Engineer: The target is a NIL domain-containing protein from Armatimonadota: MALERYTLTFNTLMRNQPILYNLGKKYRLIVTLEKANLSDEAGWVQVAFNGDPDEIQRAVADLNTMGVFVTPIELAPIS

The starting antibody Fv is: VH: QITLKESGPTLVKPTQTLTLTCTVSGFSVADYYVHWIRQPPGKALEWLGVILRHGAVRYNAAFMSRLTITKDNSKNQVVLTMNNMDPVDTATYYCARANTLTGYLAYWGQGTLVTVSS VL: DIQMTQSPSSLSASVGDRVTITCKASQDIYNNLAWYQQKPGKAPKLLIYDATNRATGVPDRFSGSGYGTDFTFTISSLQPEDIATYFCQQALLAPWTFGQGTKLEIK

Here is the predicted structure of the unmutated complex.
Amino acid sequence: MALERYTLTFNTLMRNQPILYNLGKKYRLIVTLEKANLSDEAGWVQVAFNGDPDEIQRAVADLNTMGVFVTPIELAPIS
Amino acid sequence: QITLKESGPTLVKPTQTLTLTCTVSGFSVADYYVHWIRQPPGKALEWLGVILRHGAVRYNAAFMSRLTITKDNSKNQVVLTMNNMDPVDTATYYCARANTLTGYLAYWGQGTLVTVSS
Amino acid sequence: DIQMTQSPSSLSASVGDRVTITCKASQDIYNNLAWYQQKPGKAPKLLIYDATNRATGVPDRFSGSGYGTDFTFTISSLQPEDIATYFCQQALLAPWTFGQGTKLEIK
């Protein structure tokens, strides 16, 4: 089990999609929304993915193919 | 205390491959991300990429066709490989780690100057 | 990629002066901005994170402000040891990008 954090950045077209809900259904991950900063045109969220490292990598790859910009953010190591 | 140190050749000929090693102490590369950043003389810093705890990587797209970042947890080392070096790649190369309370790069190596010339 | 533009490129000031450096992002980065100090031949030192917060051990004379695209870094009373290049960095979107720097000199 690993815990990794990302900033997900969206354009307006992506904001009408239930992206976090769909990731939680598709992958064996606990997806936690930790921060959000949203405007009418764009926004970003900080999420934590808790699960198998390979599942996290697959979820990140899926986000990239959807055009979501994914930036790793580092927090204290998982203990 | 947290330290990082870059090592490798200081002179590389055009078209050759650069290999730099970041050796760390005070933390394990298995538990923390390591970033590579370079600074051409008199110019802005350029972020090259990051290797995550489990070995996943994220590269700057401008360099990703010739850039590889790997690590060896047992040696506590992160390795930068950059193919097809050109004189414009002359820069000081740094490895760095974030402060995990903030997520910003707080721990930097001293840097190593790599000159690319004939 | 997000471009970071600093102003001015260089600056001369006297000890005790208030120094202001600005940084502009090419798109909204909210508060995702850091300021660094770099002395000649040395690695960068983080001074300010999240636009306004001083890093541990950074003197109170250093401060940051701004949100969105326009950011300001201030030294309230310049000291001789503050001779350095200062630059901003956005941390919203990979690749992380840096301003070109402001070289600060003492008159």
């Amino acid at each position: 089990m690993a815990l990794e954090r990302y900033t997900l950045t969206f354009n307006t077209l992506m904001r009408n999609q239930p992206i976090l809900y769909n990731l939680g259904k598709k992958y064996r991950l606990i997806v936690t929304l930790e921060k959000a900063n949203l405007s009418d045109e764009a926004g970003w969220v900080q999420v934590a993915f808790n699960g198998d490292p390979d599942e996290i990598q697959r979820a990140v790859a899926d986000l990239n193919t959807m055009g979501v910009f994914v930036t790793p953010i580092e927090l204290a190591p998982i203990s | 205390q947290i330290t990082l140190k870059e090592s490798g050749p200081t002179l590389v000929k055009p078209t050759q491959t650069l290999t730099l090693t970041c050796t760390v102490s005070g933390f394990s590369v298995a538990d923390y991300y390591v970033h590579w950043i370079r600074q051409p003389p008199g110019k802005a810093l350029e972020w090259l990429g990051v290797i995550l705890r489990h070995g996943a990587v994220r590269y700057n797209a401008a360099f990703m066709s010739r850039l590889t970042i790997t690590k060896d947890n047992s040696k506590n080392q992160v390795v930068l490989t950059m193919n097809n070096m050109d004189p414009v790649d002359t820069a000081t190369y740094y490895c760095a780690r974030a402060n995990t309370l903030t997520g910003y790069l707080a721990y930097w190596g001293q840097g190593t100057l790599v000159t690319v010339s004939s | 990629d997000i471009q970071m533009t600093q102003s001015p490129s260089s600056l001369s000031a006297s000890v005790g002066d208030r120094v202001t450096i600005t940084c502009k992002a090419s798109q909204d980065i909210y508060n995702n901005l850091a300021w660094y100090q770099q002395k000649p031949g040395k690695a960068p030192k983080l001074l300010i994170y999240d636009a306004t917060n001083r890093a541990t051990g950074v003197p109170d004379r250093f401060s940051g402000s701004g949100y969105g695209t326009d950011f300001t870094f201030t030294i309230s009373s310049l000291q001789p040891e503050d001779i350095a290049t200062y630059f901003c960095q956005q941390a919203l979107l990979a690749p992380w990008t840096f301003g070109q720097g402001t070289k600060l000199e003492i008159k």

Analyst: Every structure and binding effect here is predicted, not measured.

Engineer: Numbering each chain sequentially, with H: and L: marking the binder's heavy and light chains and target residues unprefixed, does H:Tyr33His with H:Arg58Phe make a better binder?

Analyst: No, it is predicted to be on par, so the start remains the incumbent. H:His33 keeps the contacts with target Glu74 but loses the hydrogen bond to Glu4, which H:His54 picks up. H:Phe58 trades a hydrogen bond to the Val70 backbone for packing against Tyr6 and Val60. The gains and losses may cancel.

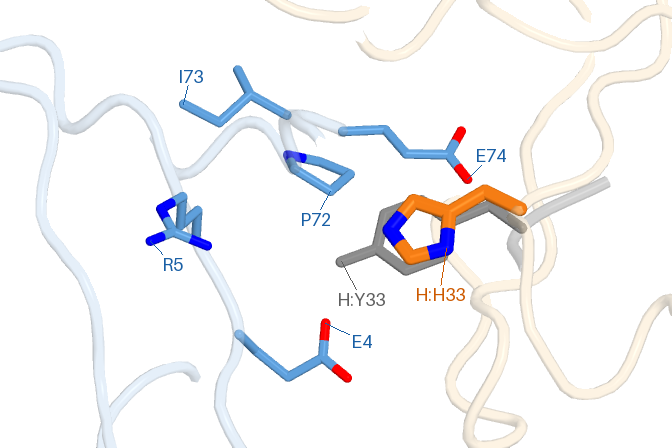
H:Tyr33His, old side chain gray and new orange, with target Glu4, Pro72 and Glu74 in blue. Dashes in these pictures mark polar contacts in a single prediction; the description keeps to bonds found in a majority of the models.

Engineer: Does H:Ala98Tyr improve complementarity?

Analyst: No, predicted binding worsens sharply. This CDR-H3 alanine only grazes target Glu74, and the variant has no reliable pose. A ring may be too bulky here.

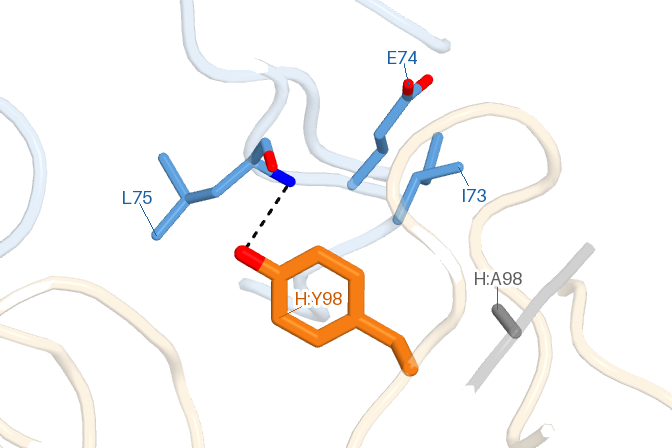
H:Ala98Tyr beside target Ile73, Glu74 and Leu75.

Engineer: Does H:Tyr33Lys undermine what the incumbent does well?

Analyst: Yes, severely, in the prediction. The CDR-H1 tyrosine hydrogen-bonds to target Glu4 and lies against Glu74. Lysine gives no dependable pose, suggesting that positive charge cannot replace the ring, even between two glutamates.

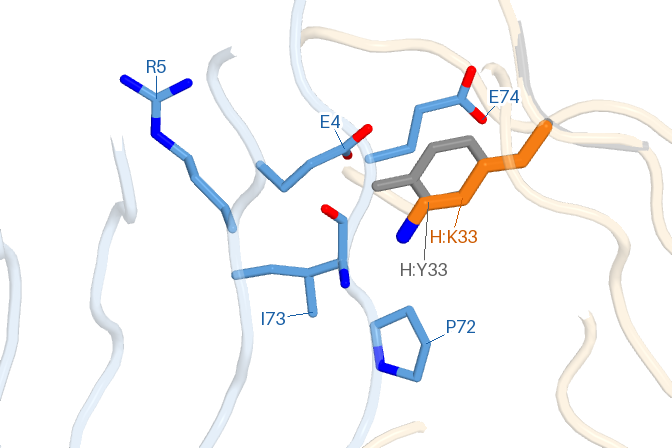
H:Tyr33Lys overlaid on the incumbent's pose, with target Glu4 and Glu74.

Engineer: Would dropping H:Leu52Ile with H:Arg53Val mean missing a better binder?

Analyst: No, expected binding declines. In CDR-H2, the leucine rests on target Pro72, while the arginine forms a salt bridge with Glu4 and hydrogen-bonds to the Leu3 backbone. Valine's side chain can do neither, but the pose is uncertain and either change could be responsible.

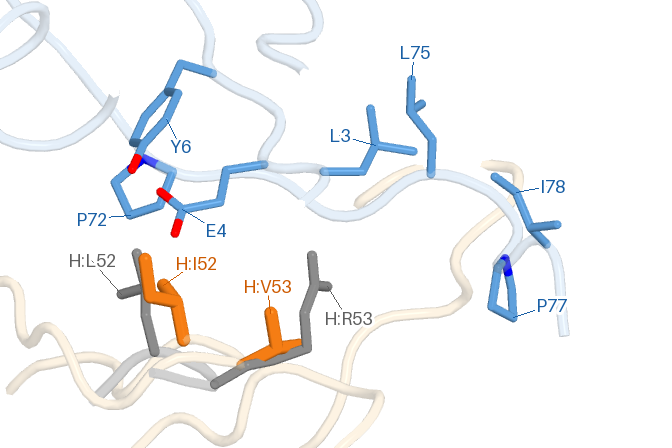
H:Leu52Ile and H:Arg53Val near target Leu3, Glu4 and Pro72.

Engineer: Is the H:Ala98Gln variant better than the incumbent?

Analyst: No, it is predicted to be poorer, with no clear placement. Glutamine costs less than tyrosine, but both results suggest limited room beside target Glu74.

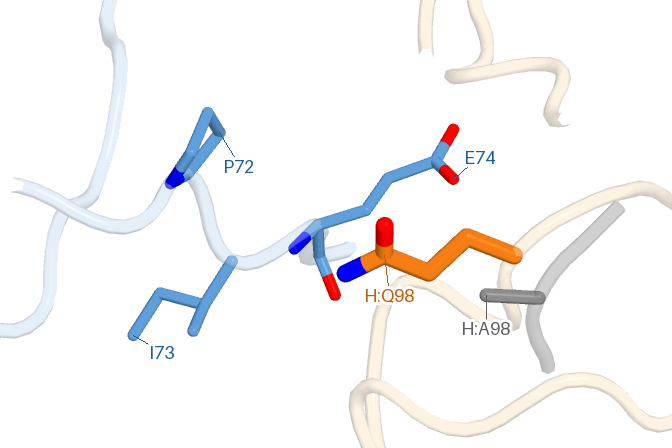
H:Ala98Gln overlaid on the incumbent's pose, with target Pro72, Ile73 and Glu74.

Engineer: Does H:Gly103Asn with L:Leu93Asp improve the fit?

Analyst: No, modelled binding is far worse, and the pose is unresolved. The CDR-H3 glycine brushes target Glu74, and the CDR-L3 leucine sits against Thr9 and Phe69. Crowding at the first site or burying a charge at the second could explain it.

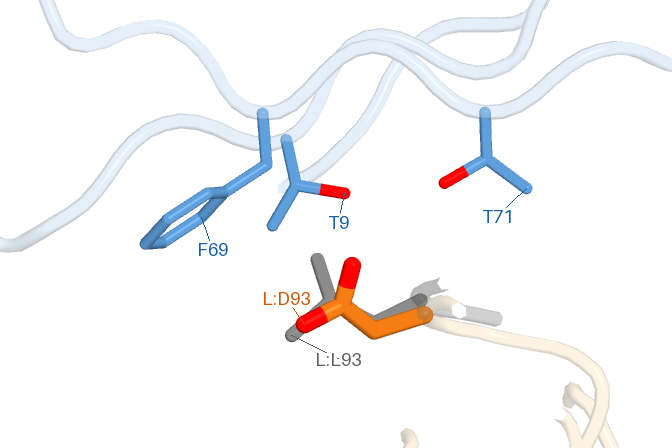
L:Leu93Asp with target Thr9, Phe69 and Thr71.

Engineer: Does H:Gly103Arg undermine the incumbent?

Analyst: Yes, predicted binding falls steeply. Despite nearby target Glu74, arginine yields no trustworthy pose. The loop may need glycine's small size or backbone freedom.

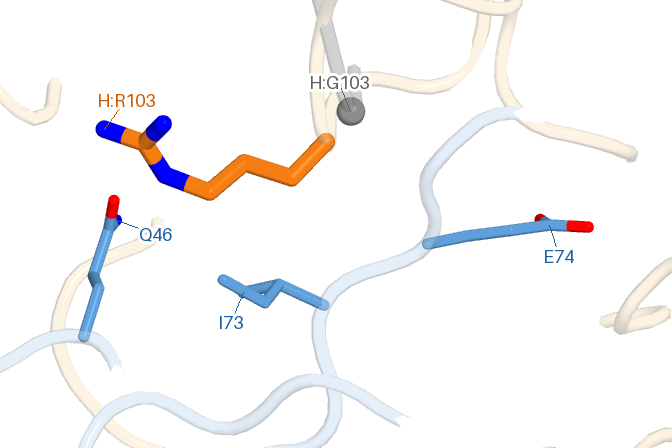
H:Gly103Arg overlaid on the incumbent's pose, with target Gln46, Ile73 and Glu74.

Engineer: If I drop H:Tyr33Phe, do I miss a better binder?

Analyst: No, computed binding declines, and the pose is uncertain. Phenylalanine lacks the hydroxyl that bonds to target Glu4, so that bond probably matters. The histidine variant may tolerate its loss through compensating contacts.

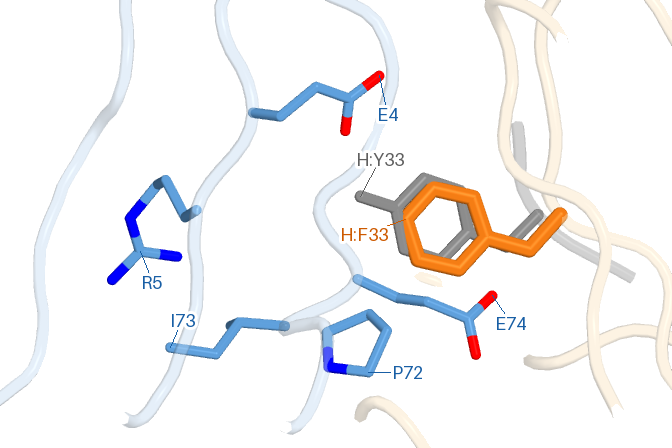
H:Tyr33Phe with target Glu4, Pro72 and Glu74.

Engineer: Does H:His54Tyr make a better binder?

Analyst: No, the two are predicted to be level. Either ring in CDR-H2 meets target Ala2 and Pro53. Tyrosine also reaches Glu4, without evident benefit.

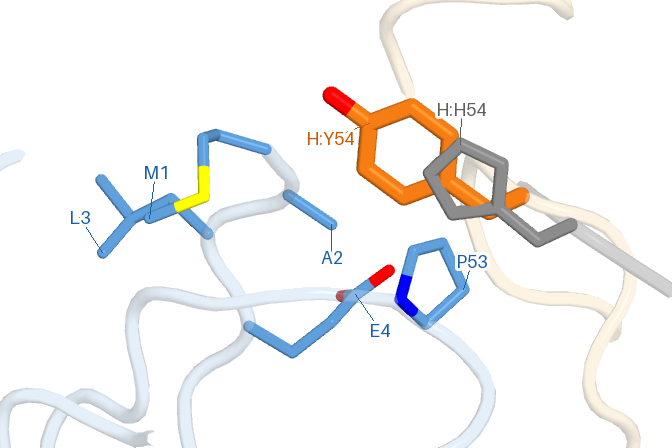
H:His54Tyr near target Ala2, Glu4 and Pro53.

Engineer: Does L:Leu93Ile improve complementarity?

Analyst: Yes, predicted binding improves greatly, and this becomes the incumbent. Isoleucine touches target Thr9 and Phe69, as leucine does. Elsewhere, H:Leu52 gains packing against Tyr6, L:Leu92 against Thr9, and H:His54 hydrogen-bonds to Glu4. Branching nearer the backbone may seat the loop better on these target strands.

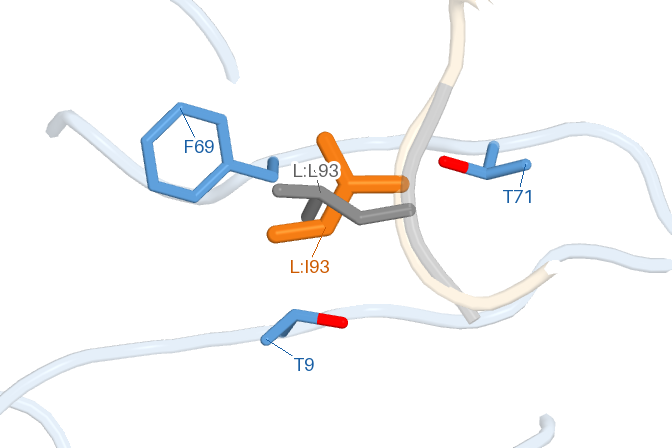
L:Leu93Ile with target Thr9, Phe69 and Thr71.

Engineer: Does L:Asn32Phe undermine that design?

Analyst: No, it builds on it in the prediction and is carried forward. The CDR-L1 asparagine hardly reaches target Trp44, whereas phenylalanine lies against it, plausibly giving the indole a broader nonpolar partner.

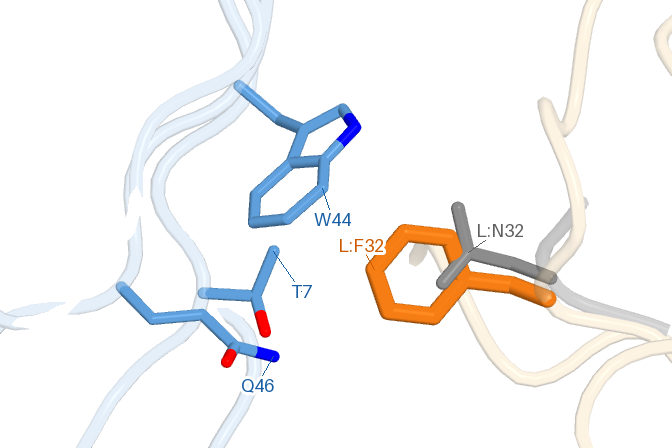
L:Asn32Phe with target Thr7, Trp44 and Gln46.

Engineer: Would discarding L:Leu92Gly cost me a better binder?

Analyst: No, expected binding declines heavily. Glycine keeps the backbone hydrogen bond to target Thr71 and adds one to Thr9, but gives up the packing against Trp44. H:Tyr33 also loses its Glu4 bond, and H:Leu52 leaves Tyr6 and Pro72. New contacts, including an H:Arg58 salt bridge to Glu4, apparently cannot compensate.

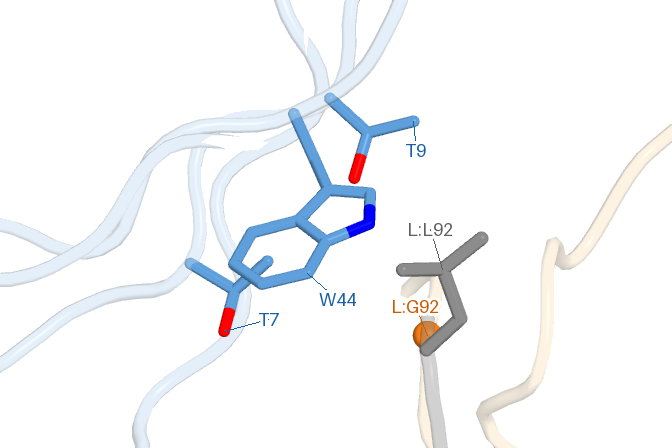
L:Leu92Gly with target Thr7, Thr9 and Trp44.

Engineer: Is the L:Phe32Tyr variant the better binder?

Analyst: No, it is predicted to be much poorer, with no credible pose. Phenylalanine's ring meets target Trp44, and a hydroxyl at its tip may lack room or a bonding partner.

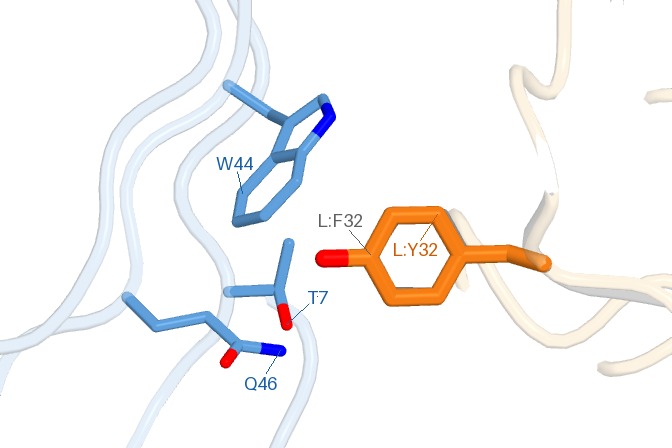
L:Phe32Tyr overlaid on the incumbent's pose, with target Thr7, Trp44 and Gln46.

Engineer: Does H:Val50Leu improve the fit?

Analyst: No, modelled binding is essentially unchanged, so the incumbent stays. Either CDR-H2 side chain only skims target Pro72. H:Leu52 loses its Tyr6 contact and H:His54 its Glu4 bond, suggesting that both are dispensable.

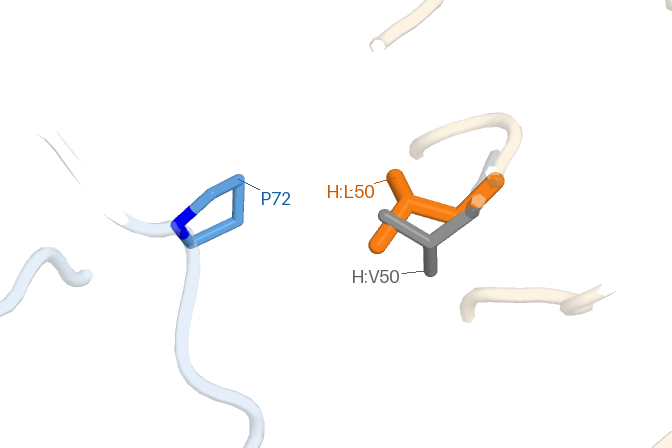
H:Val50Leu beside target Pro72.

Engineer: Does L:Tyr30Leu with L:Ile93Tyr undermine the incumbent?

Analyst: Yes, the predicted loss is large, and the pose is unreliable. The pair removes a CDR-L1 ring that rests on target Trp44 and puts a bulky one where isoleucine meets Thr9 and Phe69. Either could be to blame.

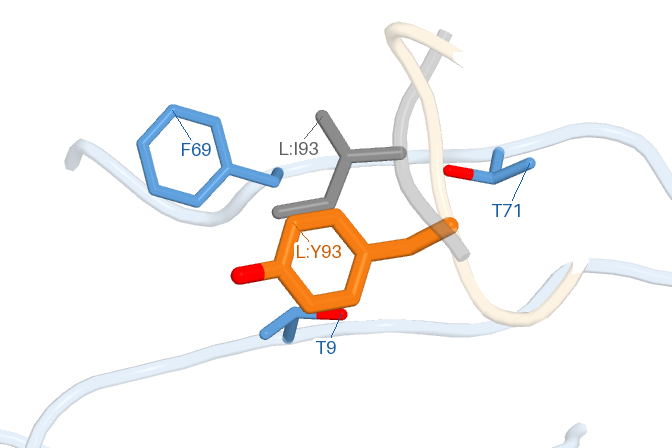
L:Ile93Tyr with target Thr9, Phe69 and Thr71.

Engineer: Would leaving out H:Leu52Phe mean missing a better binder?

Analyst: No, computed binding drops sharply. Phenylalanine touches target Glu4, Tyr6 and Pro72 like leucine, but the pose shifts, perhaps to accommodate its bulk. Glu4 loses its hydrogen bond from H:Tyr33 and its salt bridge with H:Arg53, and H:Tyr32 comes away from Glu74.

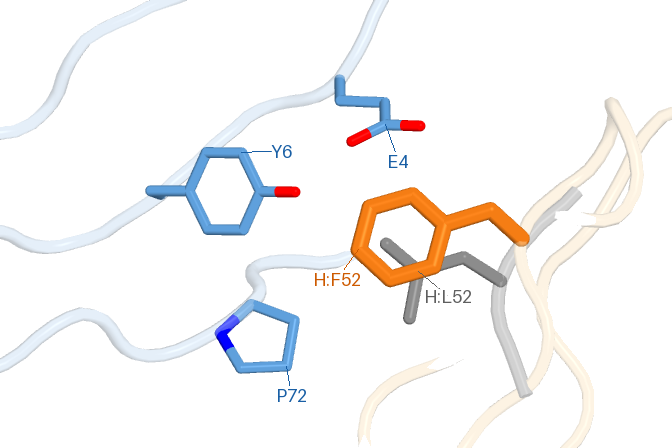
H:Leu52Phe with target Glu4, Tyr6 and Pro72.

Engineer: Does H:Tyr32His with L:Ala94Leu make a better binder?

Analyst: Yes, it is predicted to bind better, and both changes are kept. In CDR-H1, histidine retains the packing against target Glu74 and adds a hydrogen bond to it. In CDR-L3, leucine loses alanine's backbone bond to Thr71 but covers Pro72 as well as Thr71. Elsewhere, H:Ala56 reaches Gln57 and L:Phe32 reaches Thr7, while H:Leu52 leaves Glu4 and Tyr6, and L:Leu92 leaves Trp44. Neither change can be credited alone.

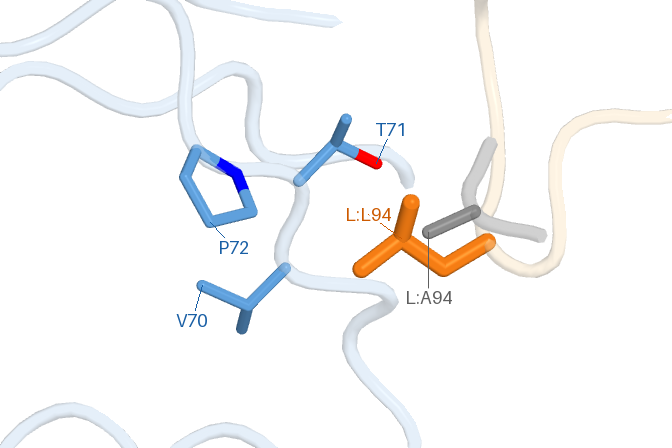
L:Ala94Leu with target Val70, Thr71 and Pro72.

Engineer: Which design is best overall?

Analyst: The one combining H:Tyr32His, L:Asn32Phe, L:Leu93Ile and L:Ala94Leu. It has a confidently modelled interface and is predicted to bind far better than the start: VH: QITLKESGPTLVKPTQTLTLTCTVSGFSVADHYVHWIRQPPGKALEWLGVILRHGAVRYNAAFMSRLTITKDNSKNQVVLTMNNMDPVDTATYYCARANTLTGYLAYWGQGTLVTVSS VL: DIQMTQSPSSLSASVGDRVTITCKASQDIYNFLAWYQQKPGKAPKLLIYDATNRATGVPDRFSGSGYGTDFTFTISSLQPEDIATYFCQQALILPWTFGQGTKLEIK

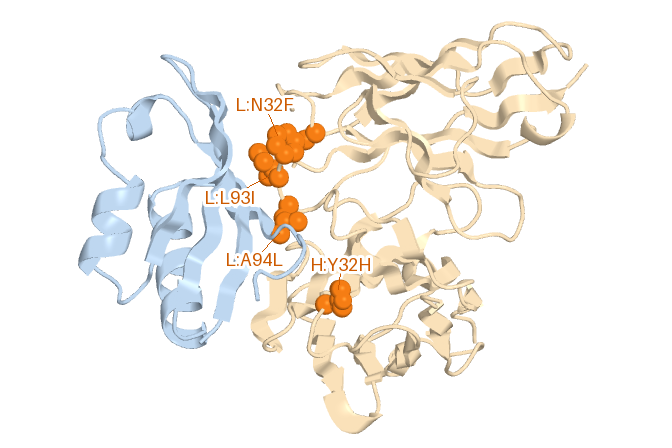
The final complex, target pale blue and binder pale orange, with side chains that differ from the start as orange spheres.

Engineer: What does this target want from a binder?

Analyst: The predictions favor polar partners for its two glutamates: H:Tyr33 and H:Arg53 for Glu4, and H:His32 and H:Tyr33 for Glu74. Along its strands they favor closely fitted nonpolar side chains: L:Ile93 against Thr9 and Phe69, L:Phe32 against Trp44, and H:Leu52, L:Leu92 and L:Leu94 around Thr9, Thr71 and Pro72. The support for H:His32 and L:Leu94 comes only as a pair.

They argue against enlarging H:Ala98 or H:Gly103, putting phenylalanine in place of H:Leu52, removing the L:Leu92 side chain, or introducing a positive charge merely because a glutamate is near. Even one hydroxyl counts: the predictions favor it on H:Tyr33 and strongly disfavor adding it to L:Phe32.